# Fitting a minibinder to a Xanthomonas sugar epimerase

Loops make an awkward binding site. The one considered here, on dTDP-4-dehydrorhamnose 3,5-epimerase from Xanthomonas, is mostly loop, with greasy proline rings set among polar side chains and backbone. A binder must cover the nonpolar patches while repaying polar groups for the water they lose. All structures and binding outcomes here are computed, not measured, and may be mistaken.

Target sequence: MIFHPTPLAGAFVIEPEQHGDARGWFARVFCTQEMAQAGLVDQFVQVNNSFNAHAGTLRGMHYQLPPAAEVKIVRCIRGALWDAIVDLRPDSPTYLQWYGTELTADNRLALYVPRGFAHGFITLQPQTEAFYFASAMYTPQAERGLRWNDPRLGVQWPLEPQLVSDKDAAWPDFDEQQHGIPTHAGLTQRERP

Starting binder, 83 residues: MEVSFTQAEVEAVMDAEPREGLQIFLRILAQRIAEDGDPDSDDENIEELAELAGAYARYYPEIQVTLEELKADLREYLAEARR

In silico complex, binder last:
Amino acid sequence: MIFHPTPLAGAFVIEPEQHGDARGWFARVFCTQEMAQAGLVDQFVQVNNSFNAHAGTLRGMHYQLPPAAEVKIVRCIRGALWDAIVDLRPDSPTYLQWYGTELTADNRLALYVPRGFAHGFITLQPQTEAFYFASAMYTPQAERGLRWNDPRLGVQWPLEPQLVSDKDAAWPDFDEQQHGIPTHAGLTQRERP
Amino acid sequence: MEVSFTQAEVEAVMDAEPREGLQIFLRILAQRIAEDGDPDSDDENIEELAELAGAYARYYPEIQVTLEELKADLREYLAEARR
């Protein structure tokens, strides 16, 4: 895997290394050793798949509170989506900056999203499937969000959303006194004698 | 310092009433300092982990705490964990 830095501190685009022959191709899409050698979180406890029937389907922007803060690795395994992240870490050099990229079945790219980021996406095609790894269990009591169109976040979405859940449409406005997440939080499970 | 949590610890914090959840979280964080922290770095570790507990607390309007109060609680729990 090739790890491309993004403009946002600690976020990466992951490019799989494809090996092809007459049958098709093979690519490794996750490896704990390669993640650790890159200095990235290498312990993931859930893998999730979502299906989106329509283009313009927006999900997000989501994160989980400490102690359930999570790293995500996000892929598109069918169709295409535009994936957006916002740095919510007040101590980061990229605090409140956003980044967006196309993740598609054809480009096979993934986005590594550090803890303390809000994450969402909009589908660019019908029949789009997102496929993502999480370093923490889904914890409904810890789930928080920010509205996709919050002007303080300033995300420039590539198209107008056609479908947003009531939950995602109703997230609160950004509040600097509430929404900060410290950088040093949220490692995966610890084993102790 | 970096910290990690078991699933049981996450559930204990998040399933409790918010004020109780904050105290559970602070006790877990104090245990991490006692077990894994460099004692020469206690003040830095206490500040960093108090900020982390603050990120939890700020989402609950019923919880009104300062960073200095969180640090004081961590110092107390750390002393308890080291006895």

Initially, the binder's strand and first two helices gather around target P67, while its third helix reaches target R144 and the loop around P182. Each step modifies the best design so far and is compared with it.

## Step 1: E2→L and F25→L

This variant is predicted to bind much less avidly than the starting design. Binder F25 rests on target P66 and P67, whereas leucine only grazes P67. Binder E2 has no lasting contact, and its replacement merely brushes target G186 and T188. Lost proline coverage is the likelier cause, though the pairing prevents certainty.

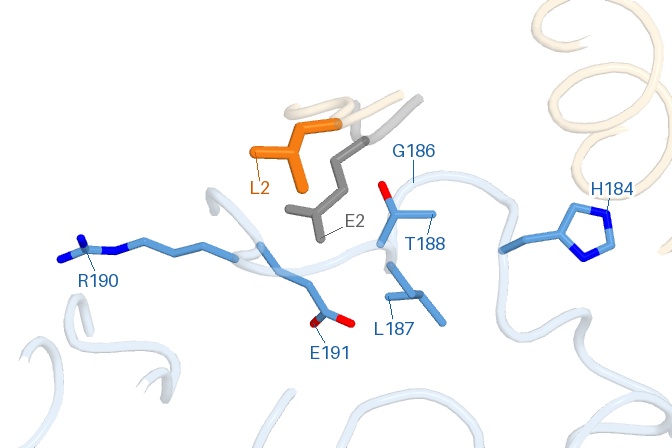
Binder E2→L near target G186 and T188, with the old side chain gray, the new one orange and target residues blue. Each close-up shows one of several predicted models, with close polar atoms joined by dashes; the text goes by what most predictions agree on, which may be fewer bonds.

## Step 2: D15→Y and Y59→R

As I read the prediction, this pair is a large loss for binding. Binder D15 hydrogen-bonds to target Q141, and binder Y59 bonds to target Y63 while lying against L65, R144, Q178 and H179. The variant has no reliable pose. Arginine might repel target R144, but either substitution could be responsible.

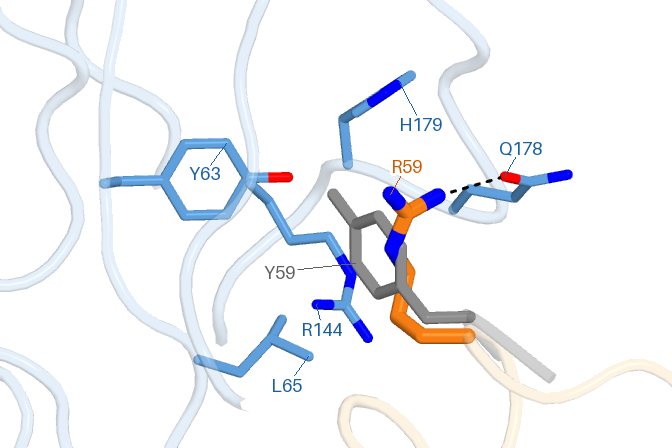
Binder Y59→R with target Y63, L65, R144, Q178 and H179.

## Step 3: E35→Q and D36→S

Carrying these substitutions, the binder is expected to bind about as well as before. Neither helix 2 position keeps contact with the target, before or after, which probably explains why removing their negative charges matters so little. The starting design stays.

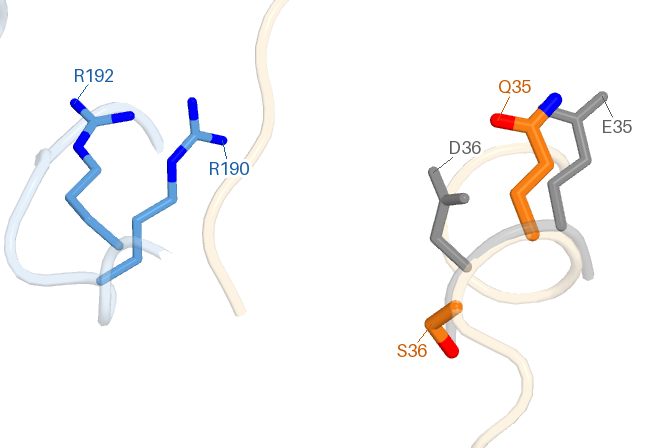
Binder E35→Q and D36→S with target R190 and R192.

## Step 4: M14→D and R27→Q

Predicted affinity declines steeply with this pair. Binder M14, in helix 1, nestles against target P67, T139, Q141 and A142, while binder R27 makes no steady contact. The variant cannot be placed with confidence. Suspicion falls on aspartate, a short, charged substitute for a long, nonpolar side chain, although it is not tested alone.

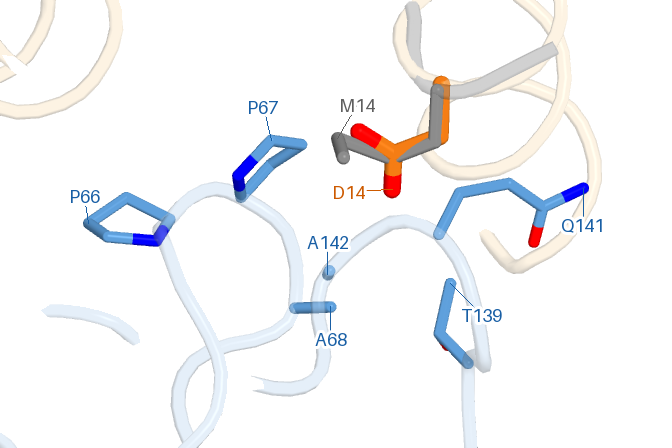
Binder M14→D with target P67, T139, Q141 and A142.

## Step 5: L52→S

This variant is predicted to bind more avidly and becomes the best design so far. Binder L52, in helix 3, touches target P66 and A185; serine keeps only A185. Elsewhere, binder F5 reaches target L187, binder Q7 hydrogen-bonds to target T139, and binder D15 settles against target Q141. Binder M14 loses target T139, and binder R58 loses its bond to the target G180 backbone. The smaller side chain may let the whole binder sit more favorably.

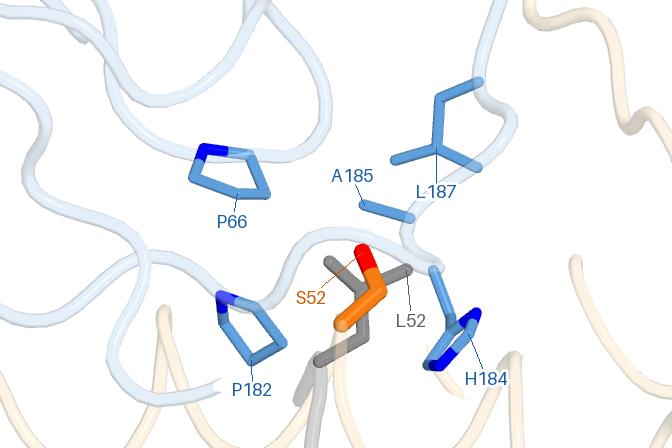
Binder L52→S with target P66, H184, A185 and L187.

## Step 6: Y59→E

I read this substitution as a predicted loss for binding. Binder Y59 now lies against target L65, R144, Q178 and H179, hydrogen-bonding to R144 and Q178. Glutamate forms a salt bridge with target R144 and bonds to Y63 and Q178, but gives up H179, and the binder's Q7 bond to target T139 disappears. Apparently, attractive polar pairings do not make up for the ring's broad surface.

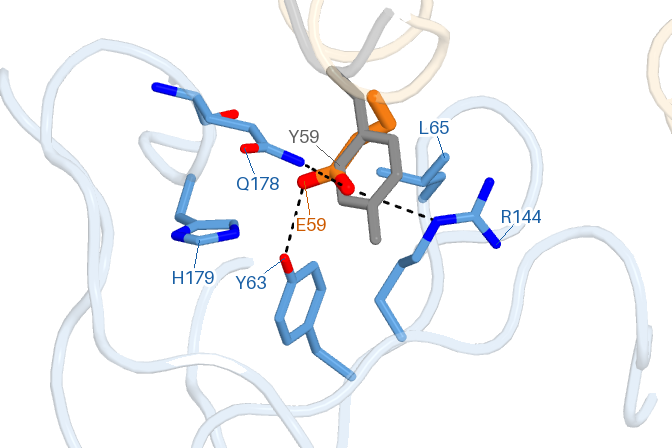
Binder Y59→E with target Y63, L65, R144, Q178 and H179.

## Step 7: F25→L

Carrying F25→L alone, the binder is predicted to be far weaker. Binder F25 now covers target P66, P67 and L187, and with leucine no dependable pose emerges. Aromatic faces stack well on proline rings, so being hydrophobic is probably not enough here. This strengthens the suspicion from step 1.

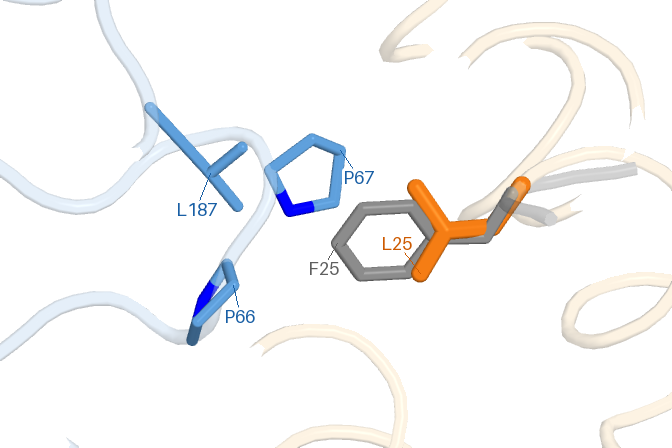
Binder F25→L with target P66, P67 and L187.

## Step 8: E2→Q and Q7→V

Predicted affinity falls sharply with these substitutions. Binder position 2 trades glancing contact with target G186 and T188 for contact with R190. Binder Q7, in helix 1, rests on target M137 and hydrogen-bonds to T139; valine cannot make that bond and hardly reaches M137. Position 7 seems the likelier culprit.

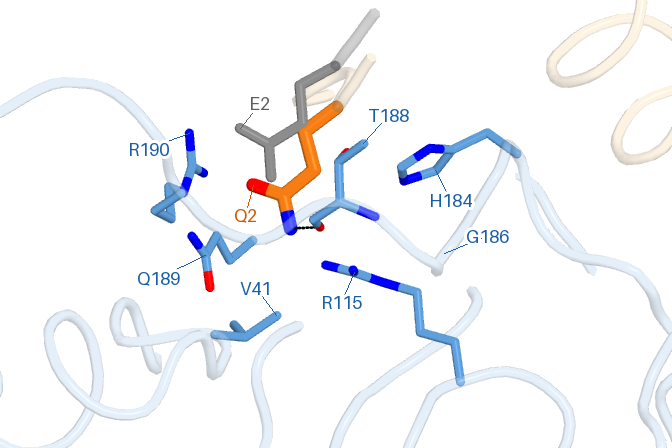
Binder E2→Q with target G186, T188 and R190.

## Step 9: E48→A and Y59→Q

This variant is expected to bind much less avidly. Binder E48 lies against target H184, while alanine only skims A185. Glutamine at binder position 59 keeps target L65 and bonds to the Q178 backbone, but loses R144 and H179. Both substitutions shrink the interface, so the blame cannot be divided.

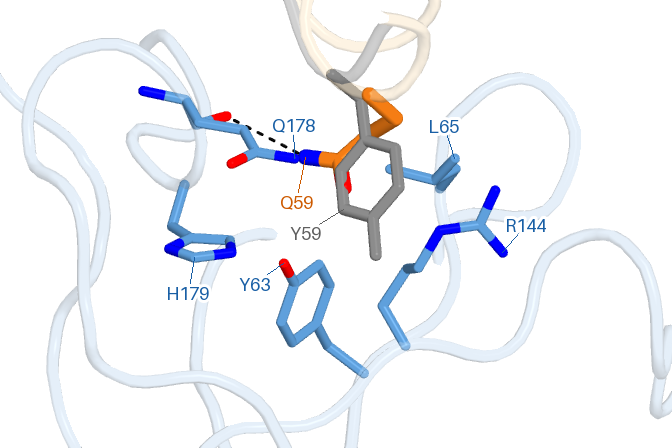
Binder Y59→Q with target L65, R144, Q178 and H179.

## Step 10: Q7→L

To my eye, the prediction makes this a major loss for binding. Leucine still rests on target M137, but lacks the amide with which binder Q7 hydrogen-bonds to target T139. Together with the valine in step 8, this suggests that the position needs a polar tip as well as reach.

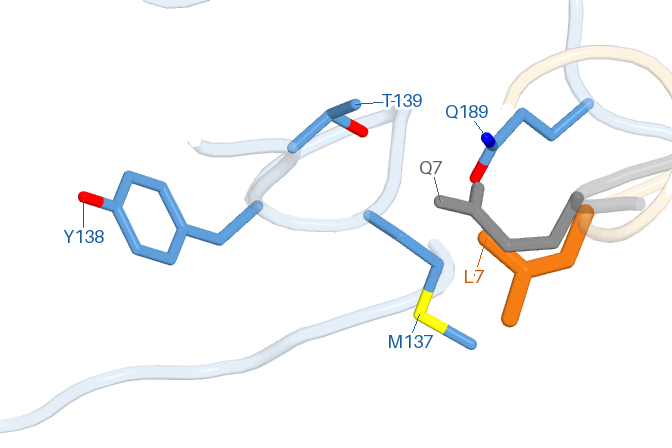
Binder Q7→L with target M137, Y138, T139 and Q189.

## Step 11: V3→S

With V3→S, the binder is predicted to be weaker. Binder V3, in the strand, pairs backbone to backbone with target T188. Serine instead hydrogen-bonds to target R115, the pose shifts, and binder Q7 lets go of target T139. Serine has the same backbone groups, but branched valine favors an extended strand and may hold them in position.

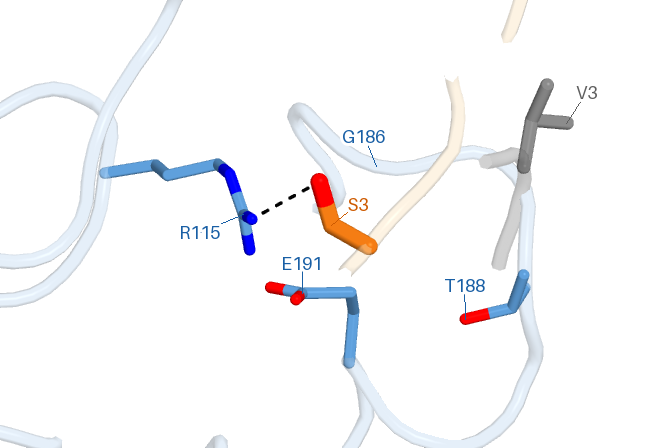
Binder V3→S with target R115, G186 and T188, the old binder laid onto the new pose.

## Step 12: Y59→W and Y60→L

Predicted affinity drops a long way with this pair. Tryptophan preserves much of binder Y59's packing, touching target Y63, L65, R144 and H179, but does not hydrogen-bond to R144. Binder Y60, just past helix 3, also bonds to that arginine, and leucine makes no lasting contact. Losing the tyrosine hydroxyls may explain the result, though neither substitution is isolated.

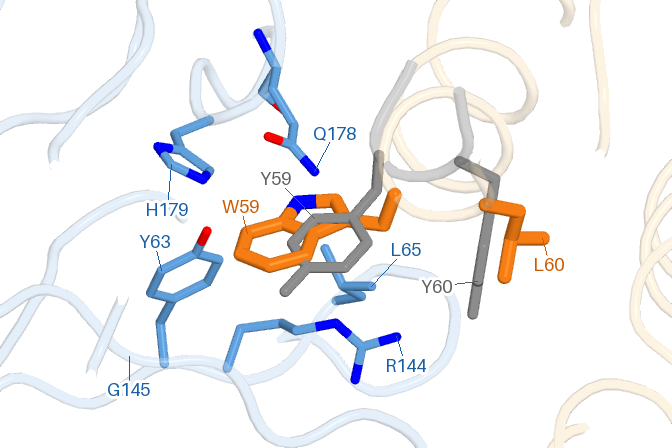
Binder Y59→W and Y60→L with target Y63, L65, R144 and H179.

## Step 13: M14→E

This variant is predicted to bind far less avidly. Binder M14 now sits against target Q141 and A142, and glutamate leaves no trustworthy pose. It is longer than the aspartate of step 4 yet fares similarly, suggesting that a carboxylate is too costly to strip of water here.

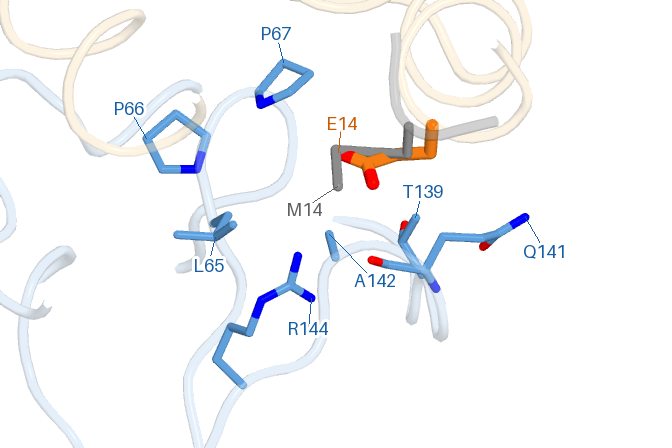
Binder M14→E with target L65, Q141 and A142.

## Step 14: A55→I

I take this substitution as a large predicted loss for binding. Binder A55, in helix 3, fits against target I181 and P182. Isoleucine meets target P66 and P90 instead, and the pose moves: binder F5 leaves target L187, and binder Q7 leaves target M137 and T139. The branched side chain probably acts as a wedge.

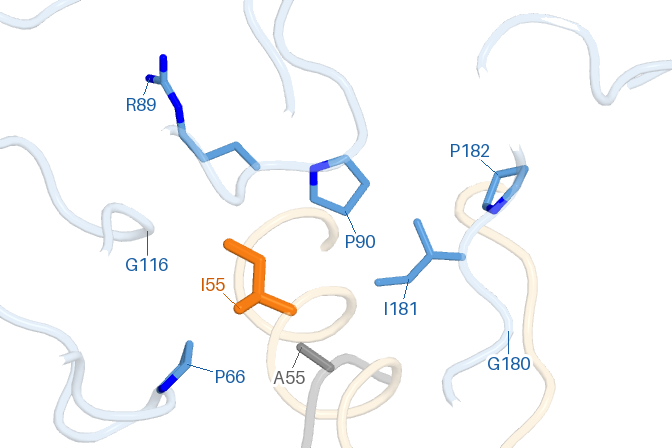
Binder A55→I with target P66, P90, I181 and P182.

## Step 15: R32→K and L49→Q

Carrying this pair, the binder is expected to be much weaker. Binder R32, in helix 2, touches target R190 despite their like charges; lysine does not. Binder position 49 has no steady target contact either way, yet the pose shifts and binder F5 and Q7 lose contacts. The local contacts explain little, though glutamine might disturb the binder's own core.

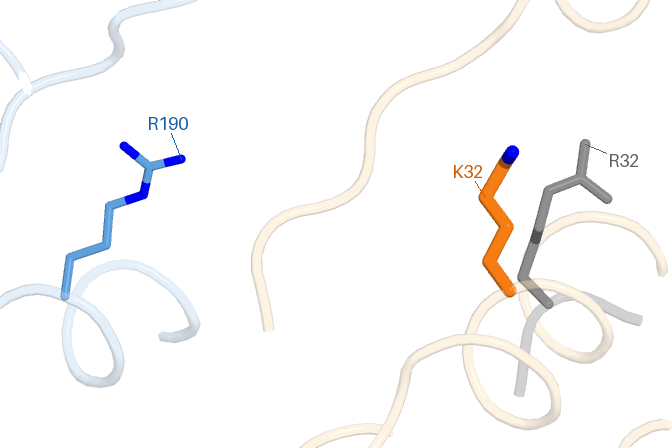
Binder R32→K with target R190.

## Step 16: V10→I and E51→K

Predicted affinity improves, making this the best design so far. Binder V10, in helix 1, touches target P67, and the slightly larger isoleucine also reaches A68. Binder E51, in helix 3, rests on target P182, while lysine only brushes T183 and H184. Binder S52 takes over target H184 from binder E48. Fuller nonpolar packing is a plausible explanation, but the credit belongs to the pair.

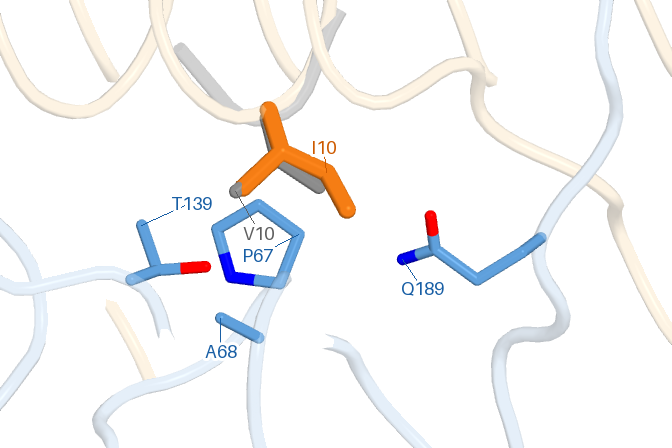
Binder V10→I with target P67, A68, T139 and Q189.

## Step 17: R32→A and G54→Y

This variant is predicted to bind more avidly, and both substitutions are kept. Alanine removes binder R32's like-charge encounter with target R190. Binder G54, in helix 3, has no steady contact, whereas tyrosine lies against target P182. The binder's S4, T6 and Q7 also gain contacts with target E191 or R192, while some neighboring contacts lapse. Relieved repulsion, new ring packing or both could account for the gain.

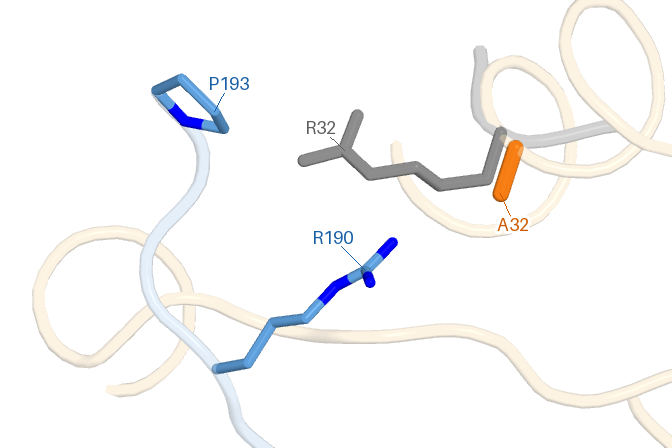
Binder R32→A with target R190 and P193.

## The resulting design

The best design overall carries V10→I, R32→A, E51→K, L52→S and G54→Y. It is predicted to bind far better than the start, with a confidently modelled interface.

Final binder: MEVSFTQAEIEAVMDAEPREGLQIFLRILAQAIAEDGDPDSDDENIEELAKSAYAYARYYPEIQVTLEELKADLREYLAEARR

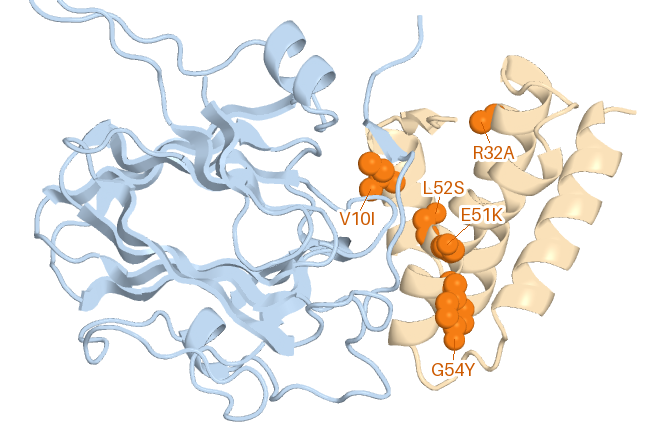
The final complex, with the target pale blue, the binder pale orange and side chains that differ from the start as orange spheres.

## What this target wants

The predictions favor nonpolar cover over target P66 and P67, supplied by binder F5, I10, V13, F25 and Y56, with an aromatic ring preferred over leucine at position 25. Beside target Q141 and A142, they favor methionine over an acid at binder position 14.

They also favor well-placed polar groups. Glutamine at binder position 7 both touches target M137 and bonds to T139. Tyrosines at binder positions 59 and 60 combine packing with hydrogen bonds to target R144. The binder's strand pairs with the target backbone from G186 to R190, and valine suits its position 3 better than serine.

Along binder helix 3, small residues are favored at 52 and 55. Tyrosine at 54 covers target P182, though its benefit, like that of binder I10, K51 and A32, is seen only in combination.

The predictions argue against acids at binder positions 14 and 59, purely aliphatic side chains at 7, bulk at 55 and, tentatively, arginine facing target R190. A new contact deserves judging by what it displaces across the whole interface.